Scientist: The target is nucleoside 2-deoxyribosyltransferase from Eubacteriales, possibly one domain of it: MKKIFIGCPITKYIDNNTFTDEIFRCFMKEMYDLCTHYADEVFLALKREQYGKNLMTDTCTELDYNEMKTADIIVAIPEDSKGTAVELGWASAMKKKIVLILNKGKRYTPLISGLEDITDTLIIWYDKSLNDQVLHNVSLALDTLSEGL

The starting minibinder is: MDKKEKYEEIIKKIIKVIADNPTGEEVVEVIVDALLEFIELYKMDDDEDEDAEEAVEFLYSTGKYYLRKHGLDDEIKELKEEVEKVL

Modelled complex:
């Protein structure tokens, strides 16, 4: 596998150039490290922006779109992020494989929860927290989806 | 064997079956068998285990993915019914 694109909320976790949720920050660092075992290149906009220390406030659309164009798989935790939802729209239109991480206690637009009907998507449901089991399921999903590459 | 090691072993069995161009019946069977093995491990702990619930959901998602990939969408209803019997 050549490239993984990781999508997650960014702006809701940043206040005064500081990341406000250390648990989520640590999880996303572990997710990034996990993905480096499966692909030559891993893109995470949160990491590019140094977890809030160097937040891009100008147009990042072209940069992120170009990163998606060359990705084989997107791993996404959309939550209520509009940016991640747009990225999933790009991924599905480009026929990328999708690892979709959804909270059982949340309701999603059918345009997100229904992605498995139109693309090669594996959904990972979690209940209370993003934890080690979620990371383990991501590794297994990457194994599964990479067999088609 | 701890729960994480057992879960990984179960998933490897599923991957092995599915790599060999399975039928819909084979996909349903391997997922149900995996759920039965995991439920036995879960019962031994006697606690609500978020990791166990997440593993069950992922086994079900994996089964649906492979049924769709092979054009066996009608079997998804059967998989759901069998999973509900086990849980």

Colleague: Every structure and binding outcome here comes from computation, with nothing measured.

Scientist: What does D51N do in the first trial?

Colleague: It ranks about the same, so the starting design remains the reference, our best design so far. From a binder loop, D51 hydrogen-bonds to target N131 and rests against Q133. Asparagine, similar in size but uncharged, keeps only the Q133 contact. Meanwhile binder E53 gains a salt bridge with target K104, and binder E54 a hydrogen bond to the target backbone at D127, which may offset the loss.

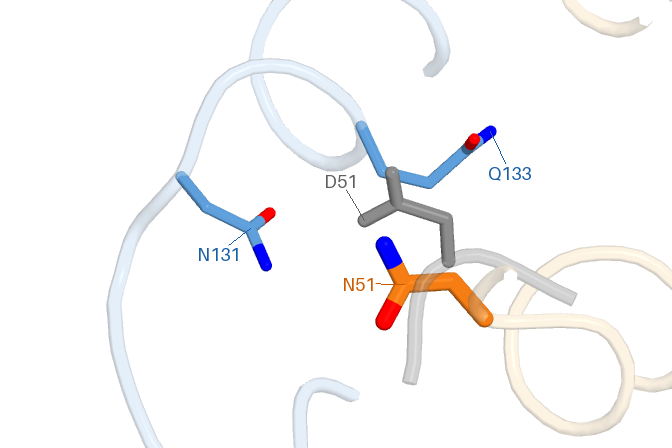
D51N beside target N131 and Q133, with the old side chain gray, the new one orange and target residues blue. Throughout, dashed lines are the polar contacts of just the one model drawn; some don't hold up in repeat predictions, and the text doesn't count them.

Scientist: And Y7A, in the binder's first helix?

Colleague: Predicted binding is essentially unchanged, and the reference stays. Y7 lies against target Q133, H136 and L140 and hydrogen-bonds to N137, whereas alanine only grazes H136. Binder K4 and E8 pick up contacts with H136 and L140, respectively, so neighbors may be covering for the missing ring.

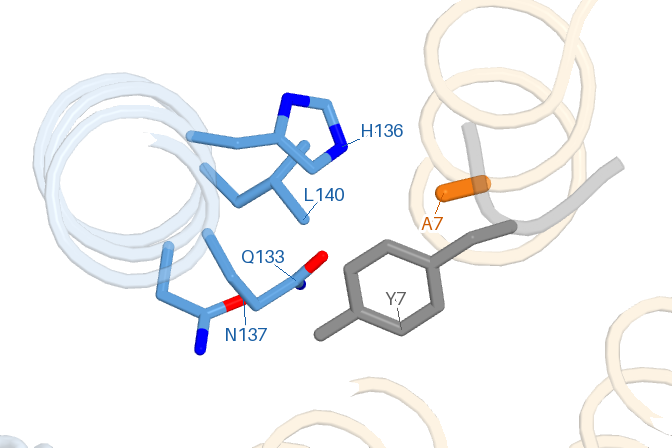
Y7A with target Q133, H136, N137 and L140.

Scientist: What about I15L, further along that helix?

Colleague: That is predicted to weaken binding. Binder I15 has no consistent target contact in this reference, yet the leucine variant cannot be placed reliably on the target. Leucine branches further from the backbone and might alter how the helix sits, but the contacts don't explain the result.

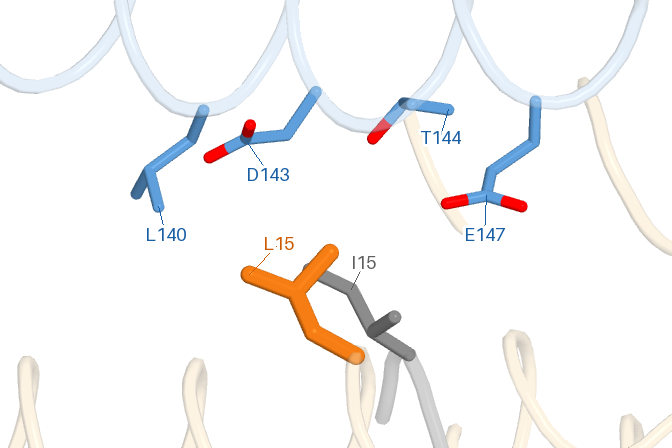
I15L with target L140, D143, T144 and E147.

Scientist: How does S61H+R68K fare in the third helix?

Colleague: The calculation disfavors it. Binder S61 hydrogen-bonds to the target backbone at I123, and R68 forms salt bridges with target E116 and D117. The variant's placement is uncertain. Histidine may be too bulky so near the backbone, and lysine keeps the charge without arginine's broad hydrogen-bonding head. Either substitution could be responsible.

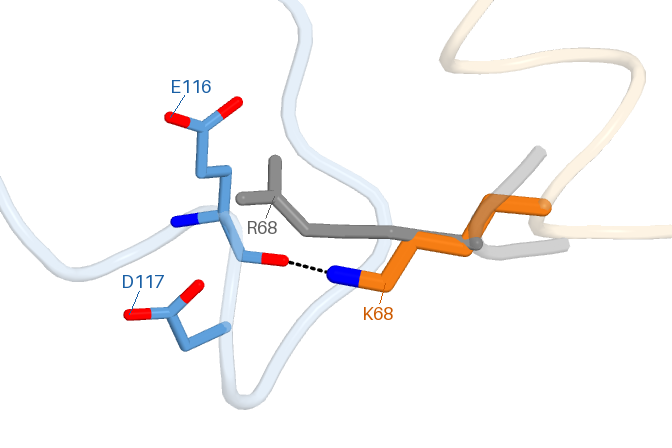
R68K with target E116 and D117.

Scientist: Next is A55R+F58E.

Colleague: This pair ranks worse. Binder A55 just brushes target Q133, while F58 nestles among I124, N137, L140 and A141. No dependable complex emerges for the variant. Putting a carboxylate on that largely nonpolar patch is plausibly costly, though the long arginine arrives with it and could contribute.

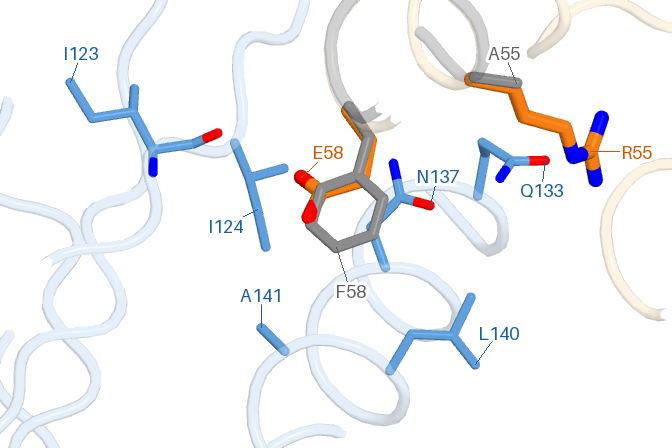
F58E and A55R, with the variant overlaid on the earlier design's pose, near target I123, I124, Q133, N137, L140 and A141.

Scientist: What happens with E50K+Y66D?

Colleague: It is expected to reduce affinity. In the reference, binder loop residue E50 touches target D127 and K128 and hydrogen-bonds to the backbone of K128 and S129, while binder Y66 leans on target T144. The variant has no well-defined docking position. Reversing a charge beside K128 could hurt, as could trading an aromatic ring for a short acid.

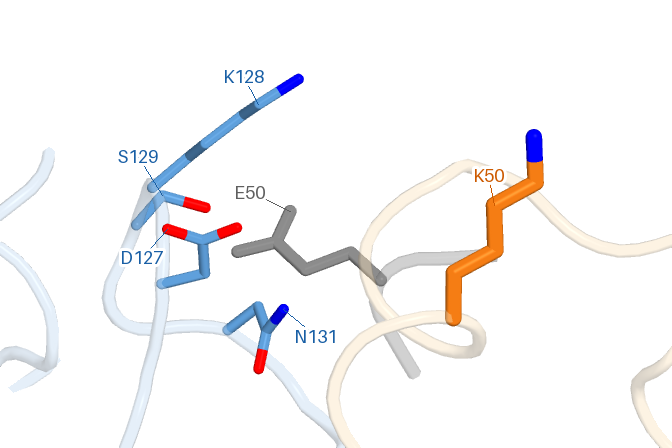
E50K, with the variant overlaid on the earlier design's pose, near target D127, K128, S129 and N131.

Scientist: And K64R?

Colleague: It ranks worse than the reference. Binder K64 forms a salt bridge with target E116. Arginine could in principle do the same, yet the prediction no longer settles on a binding arrangement. Its larger head may fit poorly, but no contact shows that.

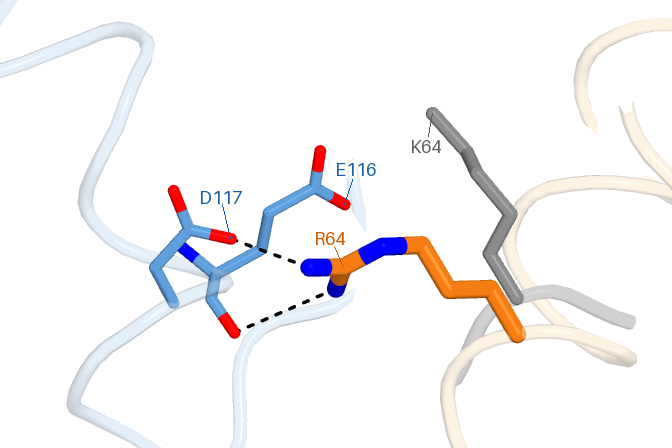
K64R with target E116 and D117.

Scientist: What comes of A55Q+Y65F?

Colleague: The pair is predicted to strengthen binding and becomes the reference. Where binder A55 scarcely reached target Q133, glutamine lies against it and forms a hydrogen bond. Binder F65 keeps the tyrosine's contacts with target D120, L122, T144 and L145, and shedding the hydroxyl may suit those leucines. Binder K4 also meets target H136, and binder E53 pairs with target K104. Both substitutions make chemical sense, but their shares cannot be separated.

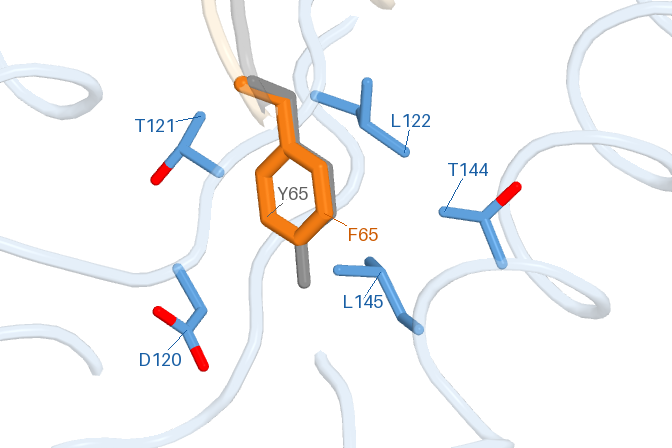
Y65F with target D120, T121, L122, T144 and L145.

Scientist: With those carried forward, what does F58Y do?

Colleague: It ranks far worse. Binder F58 still sits among target I124, N137, L140 and A141, and with tyrosine there the complex becomes uncertain. The only addition is a hydroxyl, which suggests that this site lacks either room or a hydrogen-bonding partner at the ring's tip.

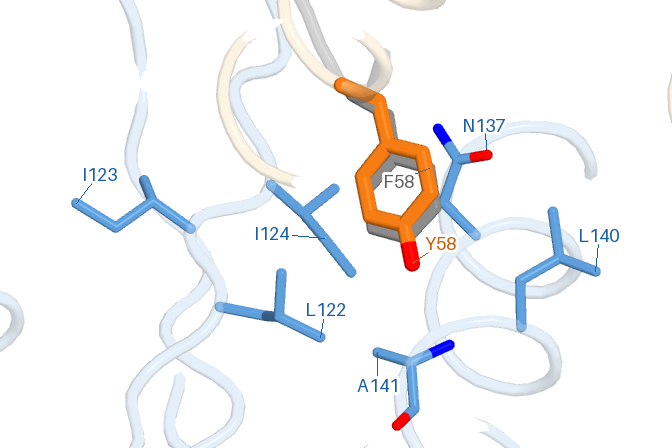
F58Y with target L122, I123, I124, N137, L140 and A141.

Scientist: How about E54D+F65L?

Colleague: Weaker binding is predicted. Binder E54 lies along target Y126 and Q133, and the shorter aspartate exchanges those contacts for a salt bridge with target K104, while binder E57 loses its own bridge to that lysine. Binder L65 retains target D120 and L122 and reaches L149, but lets go of T144 and L145. Both side chains shrink, and either may cover its patch less well.

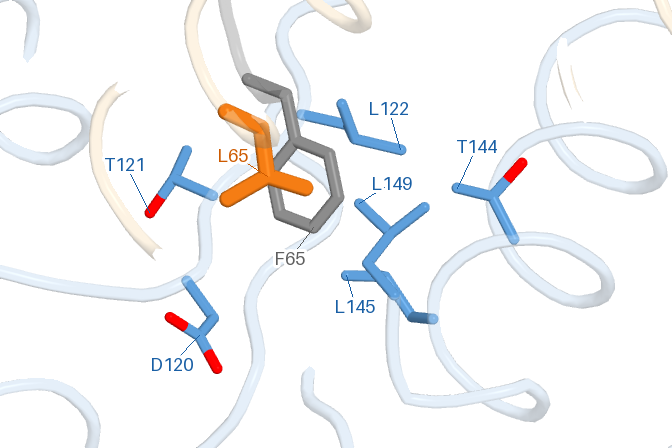
F65L with target D120, T121, L122, T144, L145 and L149.

Scientist: What is the outcome for E50K+F58I?

Colleague: It is disfavored by the calculation, and the variant cannot be docked with any certainty. Binder E50 touches target K128 in this reference, so lysine would bring like charges together. Isoleucine keeps binder position 58 hydrophobic, but may not fill the ring's space between target I124 and L140. The trial doesn't distinguish these explanations.

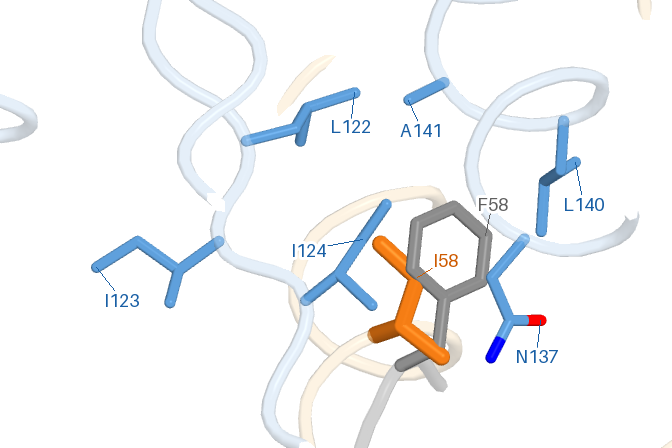
F58I with target L122, I123, I124, N137, L140 and A141.

Scientist: And D51N+F58V?

Colleague: This is expected to reduce affinity sharply, and no reliable arrangement is found. Binder D51 contacts target Q133 in the reference, and D51N alone made little difference in the starting design. That points toward F58V, although the background has since changed. Valine is probably too short to span the target surface from I124 to L140 and A141.

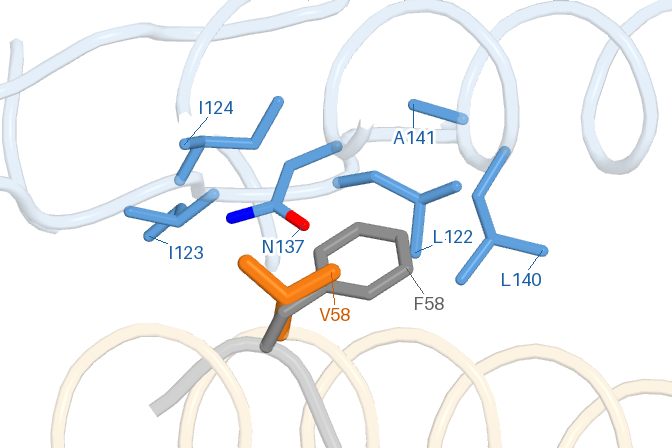
F58V with target L122, I123, I124, N137, L140 and A141.

Scientist: What does D51S do on its own?

Colleague: It ranks worse. Aspartate's contact with target Q133 disappears, and serine finds no lasting partner. Binder E54 also leaves Q133 and lies near the like-charged target D127, while binder Y7 loses its hydrogen bond to target N137. Since asparagine was tolerated earlier, size or shape may matter more than charge here.

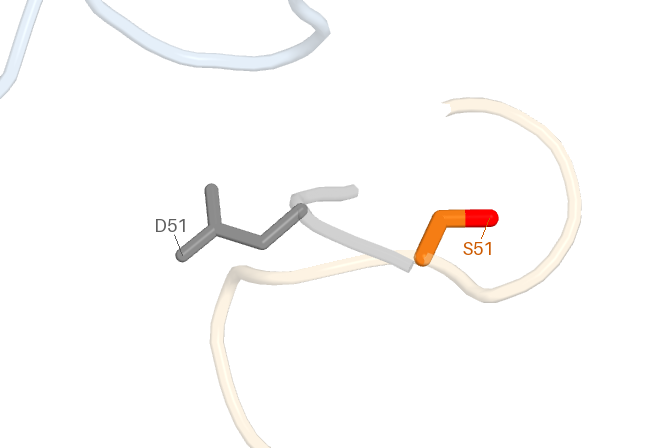
D51S, with the old binder overlaid on the new pose and no target residue near enough to draw.

Scientist: And E50I, next door?

Colleague: The calculation disfavors that substitution. Glutamate's contact with target K128 gives way to a glancing touch between isoleucine and Q133. The side-chain contacts of binder D51 and E54 with Q133 fade, although new hydrogen bonds link the binder's D51 backbone to Q133 and its Q55 to target N137. A branched hydrophobic residue may be a poor match for this polar target loop.

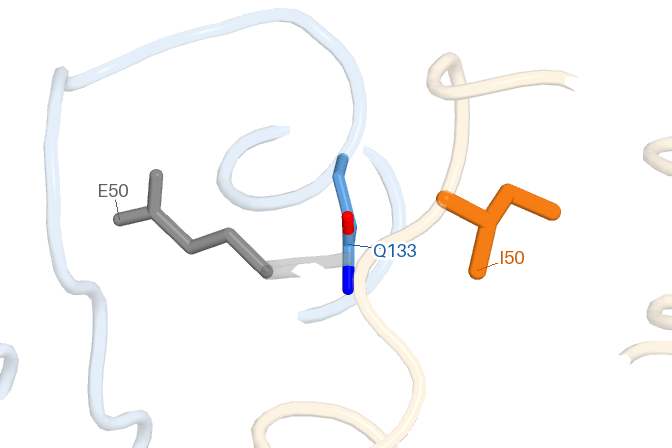
E50I near target Q133, with the old binder overlaid on the new pose.

Scientist: What about I39A, in the second helix?

Colleague: It is predicted to strengthen binding greatly and becomes the reference. Neither isoleucine nor alanine at binder position 39 makes sustained contact with the target, but the binder shifts. Its Y7 now meets target Q133, I11 meets H136, and I14 meets L140. In exchange, the K4 contact with H136, the Y7 contact with L140 and the D51 side-chain contact with Q133 are lost. Removing bulk may let the binder's helices settle differently and present the first helix better, though that is only an inference.

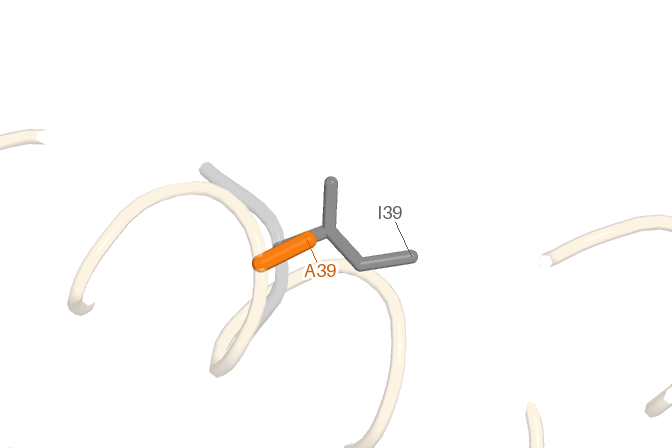
I39A, with the old binder overlaid on the new pose and no target residue within drawing range.

Scientist: On that background, how does I15L+F58A do?

Colleague: It ranks far worse. Binder I15 now contacts target L140 and D143, and leucine keeps only D143. Alanine at binder position 58 retains target N137 but loses I124, L140 and A141. The binder moves, and its Y7 parts from target Q133, its E8 and I11 from H136. New salt bridges to target K104 and K128 apparently cannot replace the nonpolar contacts, whose loss involves both substitutions.

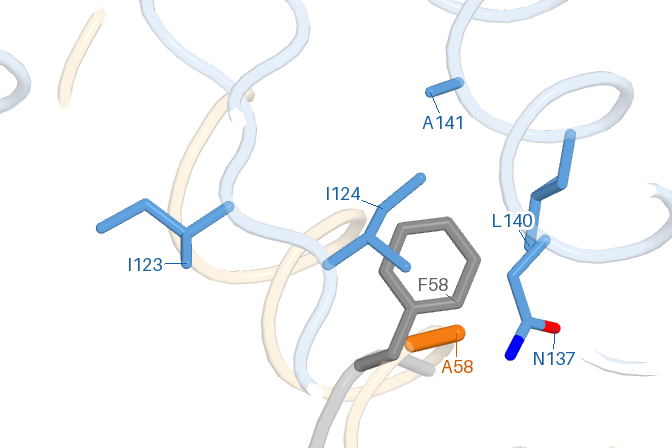
F58A with target I123, I124, N137, L140 and A141.

Scientist: What does E54N give?

Colleague: A large drop in affinity is expected. Binder E54 stretches along target K104, W125 and Y126, despite the nearby negative charge of D127. Asparagine hydrogen-bonds to K104 and touches W125, but no longer reaches Y126. Binder Y7, I11 and I14 also lose their newly gained contacts. Together with the aspartate variant, this suggests that glutamate's length matters.

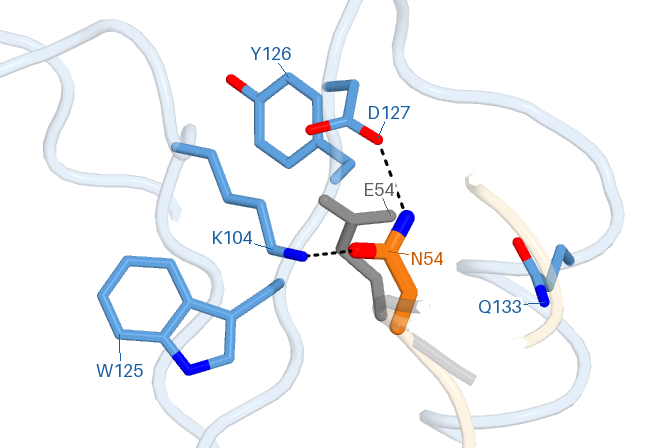
E54N with target K104, W125, Y126, D127 and Q133.

Scientist: And I15L alone, against the current reference?

Colleague: It is strongly disfavored by the calculation. Isoleucine's contacts with target L140 and D143 vanish, and leucine makes no stable replacement. Binder Y7, I11 and I14 lose their hold on target Q133, H136 and L140, respectively. Leucine also ranked worse before this position touched the target, so isoleucine's shape may help seat the whole helix. It also means the I15L+F58A result cannot be assigned to F58A alone.

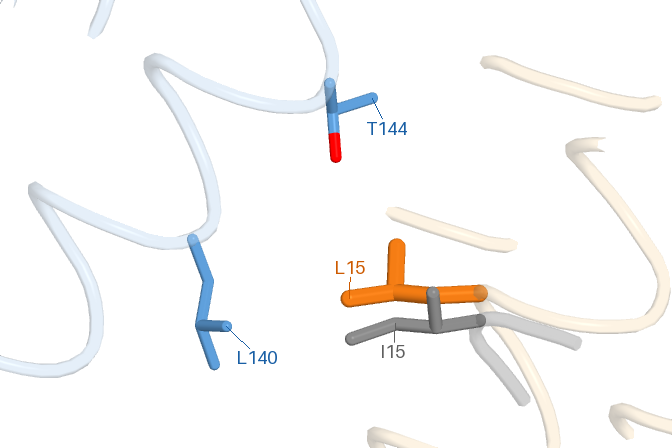
I15L near target L140 and T144, with the old binder overlaid on the new pose.

Scientist: How does I18V+E54N compare?

Colleague: Much weaker binding is predicted. Binder I18 only skims target L140 and T144, and the shorter valine keeps neither contact. Binder N54 again hydrogen-bonds to target K104 and touches W125 without Y126. The binder shifts, its I11 losing target H136 and its I14 and I15 losing L140. E54N already ranks far worse alone, so this says little about I18V.

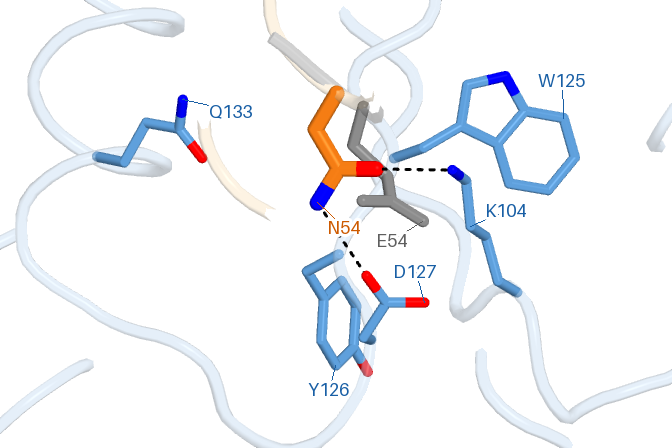
E54N with target K104, W125, Y126, D127 and Q133.

Scientist: Which design ranks best overall?

Colleague: The one carrying I39A+A55Q+Y65F, which ranks far better than the start and has a confidently predicted interface: MDKKEKYEEIIKKIIKVIADNPTGEEVVEVIVDALLEFAELYKMDDDEDEDAEEQVEFLYSTGKFYLRKHGLDDEIKELKEEVEKVL

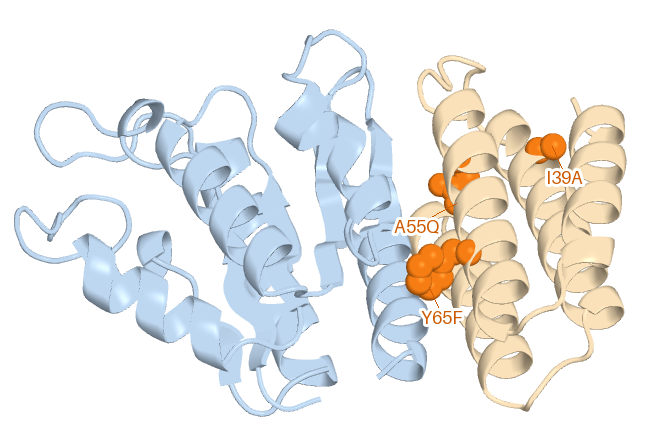
The whole final complex, with the target pale blue, the binder pale orange and side chains that differ from the start as orange spheres.

Scientist: So what does this target want from a binder?

Colleague: The predictions favor close nonpolar coverage of the target helix bearing H136, L140 and T144 and of the adjacent strand. Binder F58 sits centrally, among target I124, N137, L140 and A141. Every variant replacing it ranks worse, although only tyrosine is tested alone. Binder F65 covers target L122, T144 and L145, and aromatic rings feature there in the better designs. From the binder's first helix, I11, I14 and I15 converge on target L140, with isoleucine preferred to leucine at 15. Behind the interface, a small alanine is favored at binder position 39.

Around that center, the calculation favors polar side chains with enough reach: binder E54 along target W125 and Y126, and Q55, which arrived together with F65, hydrogen-bonding to target Q133 and N137. Binder E57 and K69 pair with target K104 and D120, though neither is tested by substitution. Binder Y7 appears replaceable, at least in the starting design.

The predictions argue against a hydroxyl on the ring at binder position 58, a shorter side chain at 54, serine at 51, isoleucine at 50 and arginine at 64. Even a chemically conservative substitution can be disfavored, and an added salt bridge does not appear to make up for lost nonpolar contact.